A site that mixes exposed charges, hydrophobic side chains and accessible backbone asks a binder to cover nonpolar surface while replacing the water it strips from polar groups. The target here, a cobalamin biosynthesis protein from Sneathiella (possibly a single domain of it), presents such a site to a nanobody (VHH). All structures and outcomes below are computational predictions, untested by experiment.

Target sequence: MKAFLGIGFRSDATLASFEDVYEKVNSGFHICGVATLSGKEKTPAFIQFISEMDVPVSVHSRESLGRFKTPSVTVKSVEIYGVSSVAEASALAAAGPSSRLCGKRQVSDDGMATAAIAMQRKTVGEV

Starting nanobody: EVQLVESGGGVVQPGGSLRLSCVASRILVSEVLIAWYRQTPGNQRDWLATIFTDGDTVYADSVKGRFTVSRDNAKNTVYLQMNSLRPEDTALYYCRDLLYNYWGQGTLVTVSS

Backbone model:
């Protein structure tokens, strides 16, 4: 079972922002990759966070993420990026076709970071 | 399978310089994100710098102004130029491909008078 973490955030997010939202969203998933919107990966605090995770990091274009319909819609994200939810869309993009969101999108206490988990779909009979 | 091989480590005096190399195989350094890390015994790895596919670079505050990352696509190599070295820069230095999460084996840098 492969789970993928999607992260959206403001430029002033800190390592604490990412650690907080990760703790909130992860209820025991084995995270196999972290994903975000292209350009966001250049933020030092995010780089520090992903350094602690020791998993692949994927970045996804506005065009790619804009194709997703997500349960959460952030007006500012739509206006700026054309993406309804960076966290949800990037998680789904990383998890691949037929993936699904697991649990609720979470927001850090300081409001600077959001996270979502998507599961790669498995064939029937996988234990 | 992707391989990353670091080299160029050694012993250098405080204030000295070294250039580390990270040679990649089975990936193109121009198509992935390559980061440099260092680790001292008993501690977690510290991120130092990242070079992005477009050639942009980002540095940790602890090394900004002293360390420079560059890339030679023809040699499929990423470099870490380390200047004004201090004893606290003594560590095992690693390169890492962030997209596929491959690590090199490390090259040792010792800064000692």
């Amino acid at each position: 079972m492969k789970a993928f973490l999607g992260i959206g955030f403001r430029s002033d997010a800190t390592l604490a922002s990412f650690e907080d939202v990760y703790e909130k969203v992860n209820s025991g998933f084995h995270i196999c990759g972290v994903a975000t919107l292209s350009g966001k990966e250049k933020t030092p605090a995010f780089i520090q966070f992903i350094s602690e995770m020791d998993v692949p990091v994927s970045v996804h274009s506005r065009e790619s993420l804009g194709r997703f319909k997500t349960p959460s819609v952030t007006v500012k994200s739509v206006e700026i990026y054309g993406v309804s939810s960076v966290a949800e869309a990037s998680a789904l993009a990383a998890a691949g076709p037929s993936s699904r969101l697991c649990g609720k999108r979470q927001v850090s206490d300081d409001g600077m970071a959001t996270a979502a988990i998507a599961m790669q779909r498995k064939t029937v009979g996988e234990v | 399978e992707v391989q990353l091989v670091e080299s160029g480590g050694g012993v250098v005096q405080p204030g000295g310089s070294l250039r580390l190399s990270c040679v990649a195989s089975r990936i193109l350094v121009s198509e992935v994100l390559i980061a440099w890390y260092r680790q001292t015994p008993g501690n977690q790895r510290d991120w130092l710098a990242t070079i992005f596919t477009d050639g942009d670079t980002v540095y940790a505050d602890s090394v900004k102004g002293r360390f420079t990352v560059s890339r030679d696509n023809a040699k499929n190599t990423v470099y870490l130029q380390m200047n004004s070295l201090r004893p606290e820069d003594t560590a095992l230095y690693y390169c890492r491909d962030l997209l596929y999460n491959y690590w090199g084996q490390g090259t040792l840098v010792t800064v000692s008078s």

Numbering runs sequentially along each chain and follows no antibody scheme. The target site comprises Glu41 and Lys42 in a loop, Ile47, Ile50 and Ser51 on a helix, a loop from Met53 to Pro56, and Val57 and Val59 on a strand. In the starting design, CDR1 and CDR2 meet the charged pair, framework residues Tyr37 and Trp47 lie against the helix, and CDR3 follows the second loop onto the strand. Each step mutates the running best, initially the starting nanobody, and mutations are carried forward only where stated.

Step 1 introduces p.Phe52Tyr in CDR2, and the variant scores far below the running best. Phe52 rests against target Glu41 and Lys42, whereas the tyrosine variant cannot be placed on the target with confidence. The added hydroxyl may lack room or a hydrogen-bonding partner.

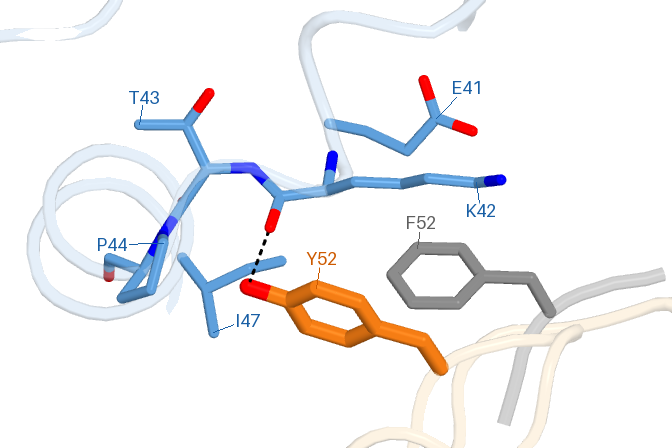
The p.Phe52Tyr mutation near target Glu41, Lys42 and Ile47, with the old side chain in gray, the new one in orange and target residues in blue. Dashes in these pictures mark polar contacts in a single prediction; the text goes by what most predictions agree on, which may be fewer bonds.

Step 2, p.Leu98Ile in CDR3, brings a large predicted loss. The backbone of Leu98 hydrogen-bonds to that of target Val57, and no reliable complex emerges with isoleucine. Branching next to the main chain may disturb the local fit that this bond requires.

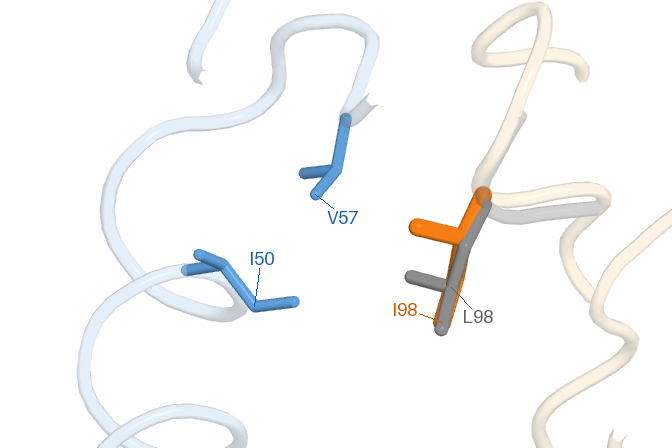
The p.Leu98Ile mutation beside target Ile50 and Val57.

In step 3, p.Arg96Val in CDR3 makes the modelled interaction much weaker. Arg96 donates a hydrogen bond to the backbone of target Val55. Valine has neither the reach nor a side-chain donor, which may be why the variant finds no well-defined position on the target.

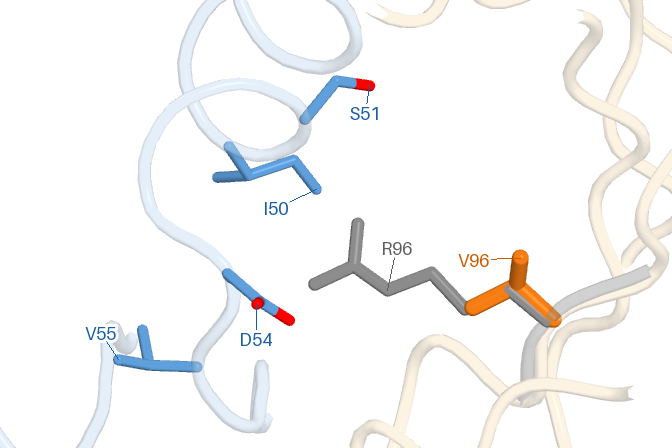
The p.Arg96Val variant laid onto the earlier design's pose, with target Ile50, Ser51, Asp54 and Val55.

Step 4 makes p.Asp56Glu in CDR2, which underperforms the running best in silico. Binder Asp56 lies against target Lys42 and forms a salt bridge with it; with glutamate, the docking becomes uncertain. Since the charge is conserved, the placement of the carboxylate appears to matter.

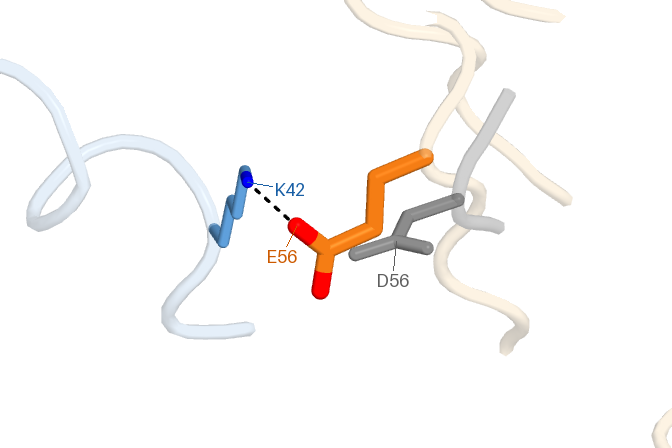
The p.Asp56Glu mutation beside target Lys42.

Step 5 combines p.Phe52Tyr and p.Asp54Tyr in CDR2, and the variant is predicted to bind much more weakly. The original residues supply packing against target Glu41 and Lys42 and a salt bridge to Lys42, respectively. The variant yields no trustworthy arrangement. Losing the acid is plausibly costly, but p.Phe52Tyr alone already gives a large loss, so the effect of p.Asp54Tyr is unresolved.

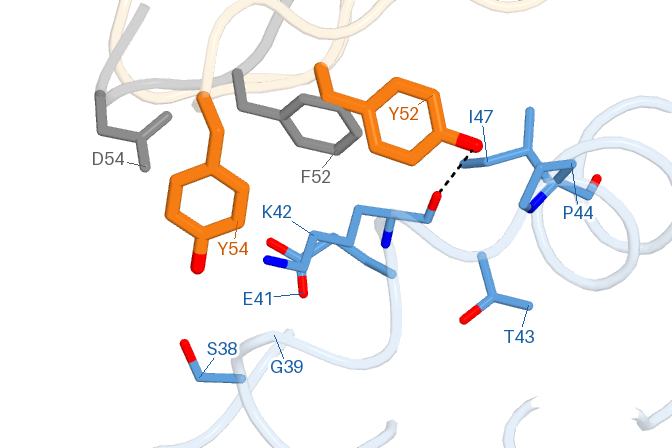
The p.Phe52Tyr and p.Asp54Tyr mutations near target Glu41, Lys42, Pro44 and Ile47.

With p.Asn101Gly in CDR3, step 6 scores far below the running best. Asn101 hydrogen-bonds to both the backbone and the side chain of target Asp54 and sits against target Val55 and Pro56. Glycine removes the side chain and may also loosen the loop; the resulting complex is too uncertain to describe.

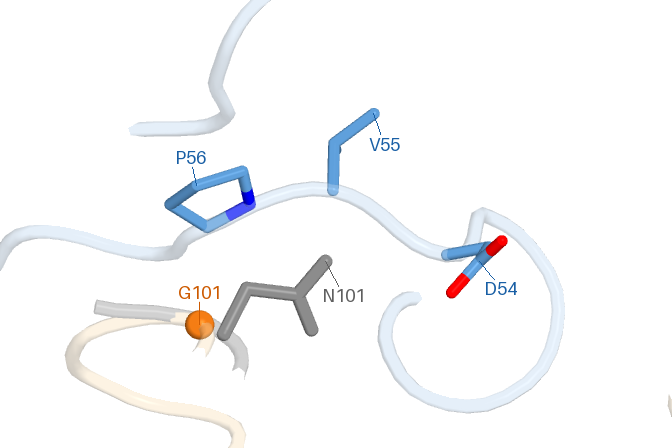
The p.Asn101Gly mutation with target Asp54, Val55 and Pro56.

Step 7 introduces p.Arg96Thr in CDR3, for a large predicted loss. As with valine, no dependable binding geometry results. Threonine can donate a hydrogen bond, but it is probably too short to reach the target Val55 backbone as arginine does.

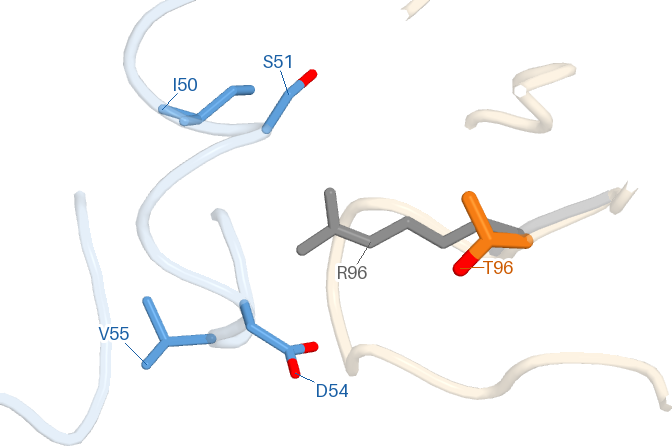
The p.Arg96Thr variant superposed on the earlier design's pose, with target Ile50, Ser51, Asp54 and Val55.

Step 8, p.Asp56Gly in CDR2, underperforms in silico by a wide margin. Glycine can supply neither the packing nor the salt bridge that Asp56 offers target Lys42, and the nanobody's placement becomes doubtful. Together with step 4, this suggests that removing the acid costs more than lengthening it.

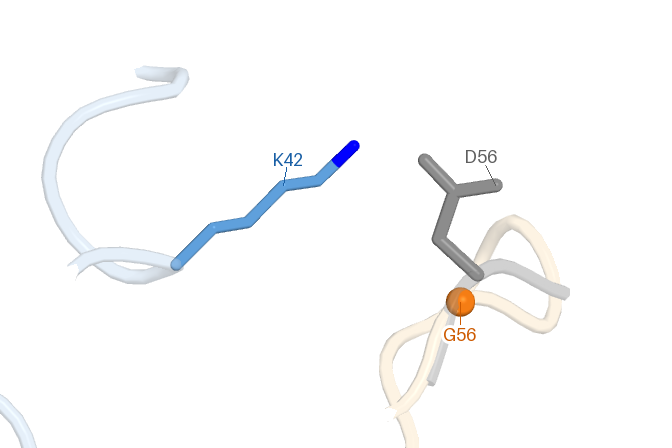
The p.Asp56Gly mutation beside target Lys42.

Step 9 introduces p.Leu99Met in CDR3, which scores above the running best and is carried forward. Leu99 only grazes target Pro56, Val57 and Ser58, and Met99 makes similarly light contact with target Pro56, Val57 and Val59. Elsewhere, binder Val58 loses its packing against target Ile47. These contacts do not explain the gain.

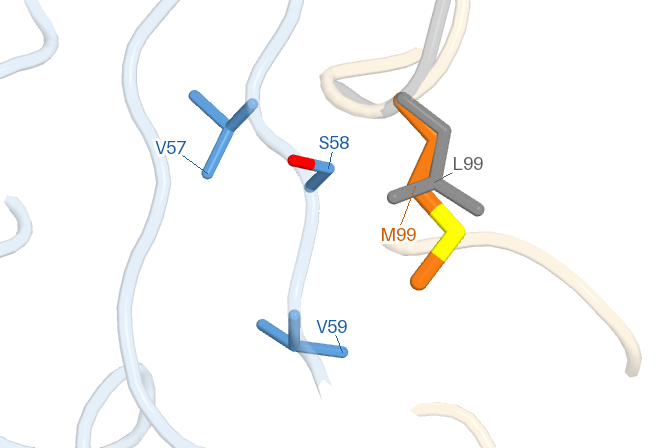
The p.Leu99Met mutation near target Val57, Ser58 and Val59.

In step 10, p.Leu98His in CDR3 makes the modelled interaction stronger and is retained. His98 preserves the main-chain hydrogen bond to target Val57 and adds packing against target Ile50. Binder Val58 trades contact with target Pro44 for renewed contact with Ile47, while binder Arg96 shifts its hydrogen bond from the backbone of target Val55 to that of Ser51. A flat imidazole may fit between helix and strand better than either branched aliphatic side chain.

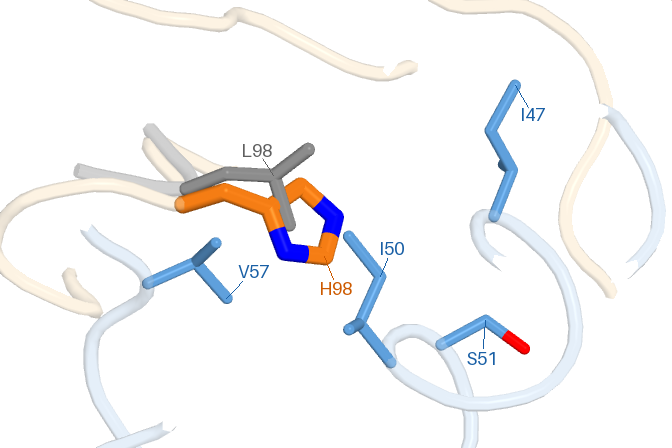
The p.Leu98His mutation among target Ile47, Ile50, Ser51 and Val57.

Step 11 makes p.His98Lys at the same position, and the variant is predicted to bind far more weakly. Where His98 engages target Ile50 and Val57, lysine gives no credible complex. A flexible, positively charged side chain is probably ill suited to these nonpolar neighbors, particularly with binder Arg96 close by.

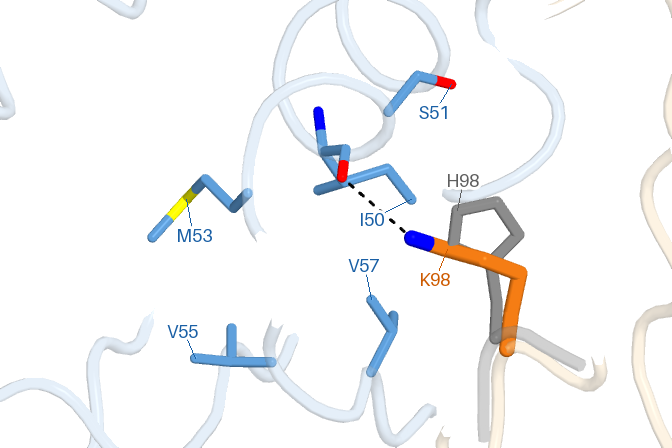
The p.His98Lys mutation with target Ile50, Met53, Val55 and Val57.

Step 12 pairs p.Leu33Trp in CDR1 with p.Val58Tyr in CDR2; the variant outperforms the running best in silico and replaces it. Leu33 packs only against target Glu41, whereas Trp33 also reaches target Ile50, Val57 and Val59. Tyr58 keeps valine's contact with target Ile47 and adds target Lys42. Binder Trp47 gains contact with target Ser51, and binder Arg96 gives up its bond to that residue's backbone. The larger rings plausibly cover more nonpolar surface, although the gain cannot be assigned to either mutation alone.

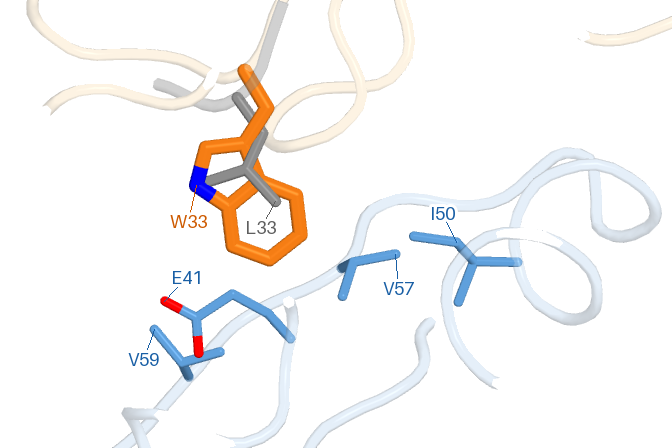
The p.Leu33Trp mutation with target Glu41, Ile50, Val57 and Val59.

Step 13, p.Tyr58Phe in CDR2, scores about level with the running best, which keeps its tyrosine. Both rings lie against target Lys42 and Ile47. The hydroxyl therefore seems to contribute little here, in contrast to binder position 52, where the same chemical difference has a large effect.

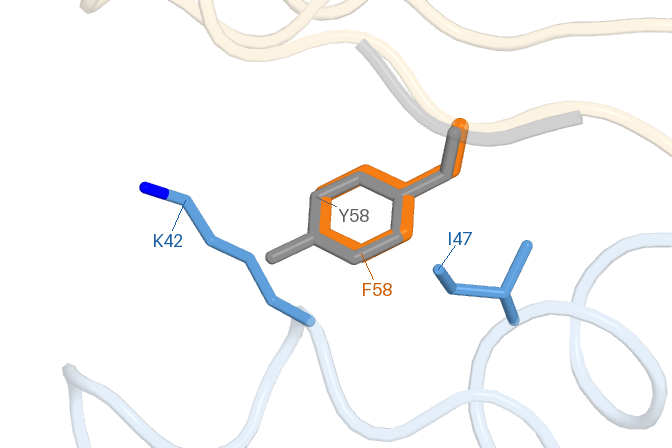
The p.Tyr58Phe mutation beside target Lys42 and Ile47.

Step 14 combines p.Tyr58Met in CDR2 with p.Asn101Tyr in CDR3, and the modelled interaction gets much weaker. Met58 touches target Thr43 and Pro44 as well as Lys42 and Ile47. Tyr101 rests on target Asp54, Val55 and Pro56 but lacks asparagine's hydrogen bonds. Among other shifts, binder Arg96 exchanges a bond to the target Met53 backbone for a salt bridge with target Asp54, and binder His98 packs against target Val57 in place of Ile50. The new contacts may not repay the lost hydrogen bonds, but neither mutation is tested alone.

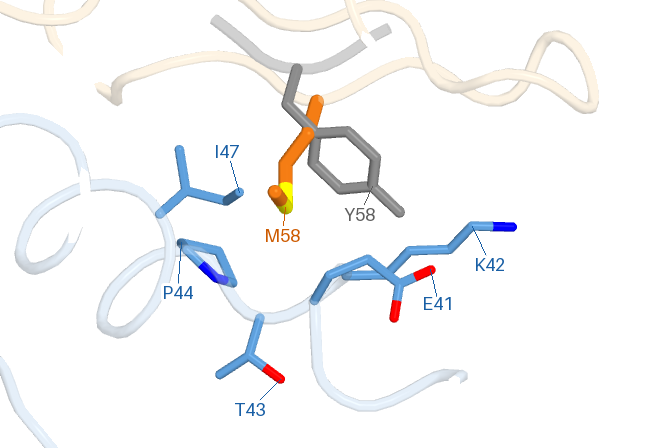
The p.Tyr58Met mutation near target Lys42, Thr43, Pro44 and Ile47.

In step 15, p.Arg96Tyr in CDR3 produces a large predicted loss. Arg96 in the running best bonds to the backbone of target Met53, while Tyr96 merely brushes target Asp54 and Val55. Binder Asn101 also loses its hydrogen bond to the target Asp54 side chain. With the valine and threonine results, this points to a need for a long, flexible donor.

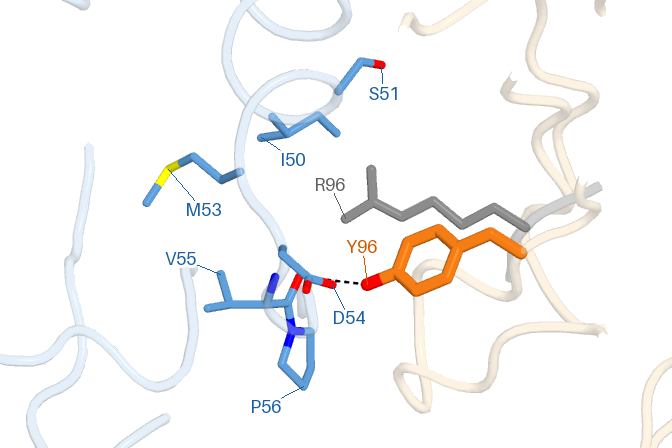
The p.Arg96Tyr mutation with target Ser51, Met53, Asp54 and Val55.

Step 16 introduces p.Trp33Ser in CDR1 and scores far below the running best. Trp33 spans target Glu41, Ile50, Val57 and Val59, whereas serine makes no persistent contact. Binder Trp47 also loses its packing against target Ser51, and a new bond from binder Arg96 to the target Ile50 backbone does not compensate. A small polar residue presumably leaves the hydrophobic patch uncovered.

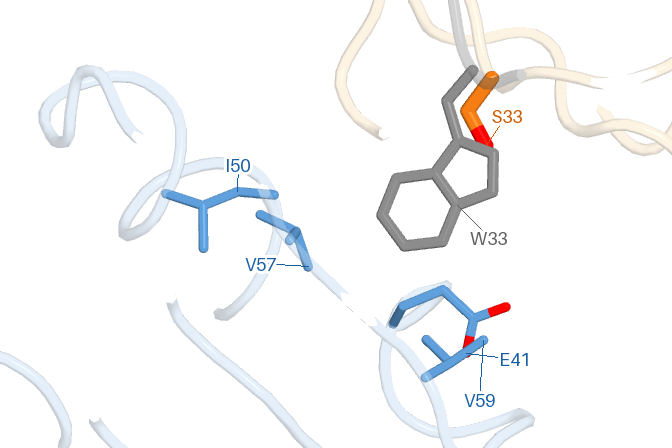
The p.Trp33Ser mutation with target Glu41, Ile50, Val57 and Val59.

With p.Asn101Ser in CDR3, the step 17 variant is predicted to bind more weakly. Ser101 still hydrogen-bonds to the side chain of target Asp54 and contacts target Val55 and Pro56, but the bond to the target Asp54 backbone is gone. Binder Arg96 gains a salt bridge with the same aspartate. Serine appears to do only part of the amide's job, consistent with a milder loss than glycine causes in an earlier background.

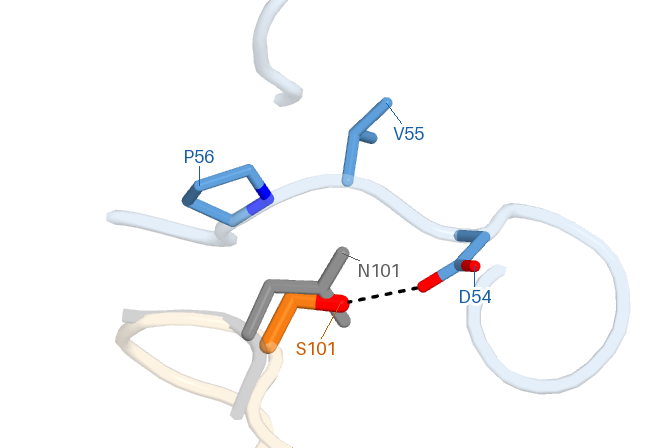
The p.Asn101Ser mutation with target Asp54, Val55 and Pro56.

Step 18 combines p.Tyr100Phe and p.Asn101Arg in CDR3, and the variant greatly underperforms in silico. Tyr100 has only glancing contact with target Pro56, while Phe100 settles against target Asp54 and Val55. Arg101 makes no lasting contact in place of asparagine's. Binder Trp103 loses its hydrogen bond to target Asp54, His98 leaves target Ile50, and Arg96 again swaps the target Met53 backbone for a salt bridge with target Asp54. The pattern suggests a rearranged CDR3, with the share of each mutation unknown.

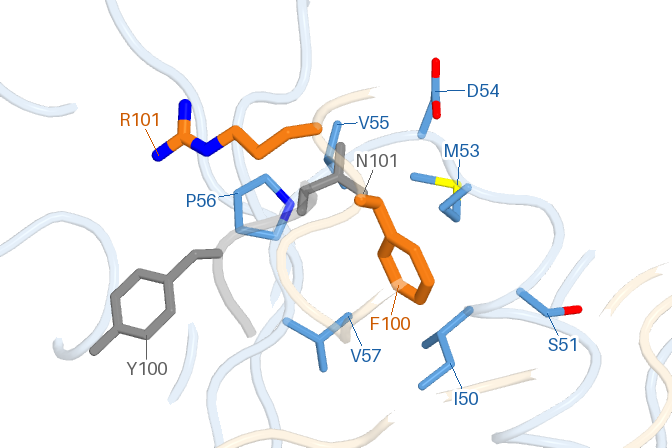
The p.Tyr100Phe and p.Asn101Arg mutations near target Met53, Asp54, Val55 and Pro56.

The best design overall is that of step 12, carrying p.Leu33Trp, p.Val58Tyr, p.Leu98His and p.Leu99Met. It scores far above the starting nanobody, and its interface is predicted with confidence.

Final nanobody: EVQLVESGGGVVQPGGSLRLSCVASRILVSEVWIAWYRQTPGNQRDWLATIFTDGDTYYADSVKGRFTVSRDNAKNTVYLQMNSLRPEDTALYYCRDHMYNYWGQGTLVTVSS

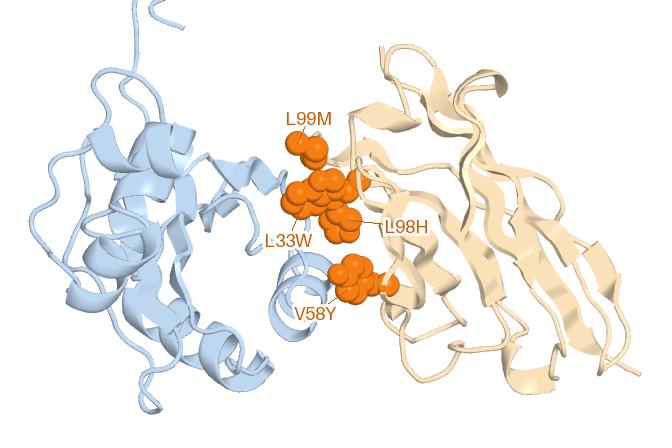
The whole final complex, with the target in pale blue, the binder in pale orange and the side chains that differ from the start as orange spheres.

Against this target, the predictions favor aromatic cover for the nonpolar surface. Binder Trp33 lies across target Ile50, Val57 and Val59, tyrosine or phenylalanine at binder position 58 meets target Lys42 and Ile47, and framework Tyr37 and Trp47 rest on the helix. Binder His98 combines packing against target Ile50 with a backbone bond to target Val57. Methionine is preferred to leucine at binder position 99, for no evident structural reason.

For the polar groups, the predictions favor closely fitted partners. Target Lys42 takes binder Asp54 and Asp56, with Phe52 alongside. The target loop from Met53 to Pro56 takes the long donor Arg96, the compact amide Asn101 and framework Trp103. The computed results argue against a hydroxyl on binder Phe52, a longer or missing acid at 56, serine at 33, isoleucine or lysine at 98, and every tested replacement of Arg96 or Asn101. A salt bridge from Arg96 to target Asp54 is gained only in lower-scoring variants, so it appears to be no substitute for the hydrogen bonds that Asn101 makes to that residue.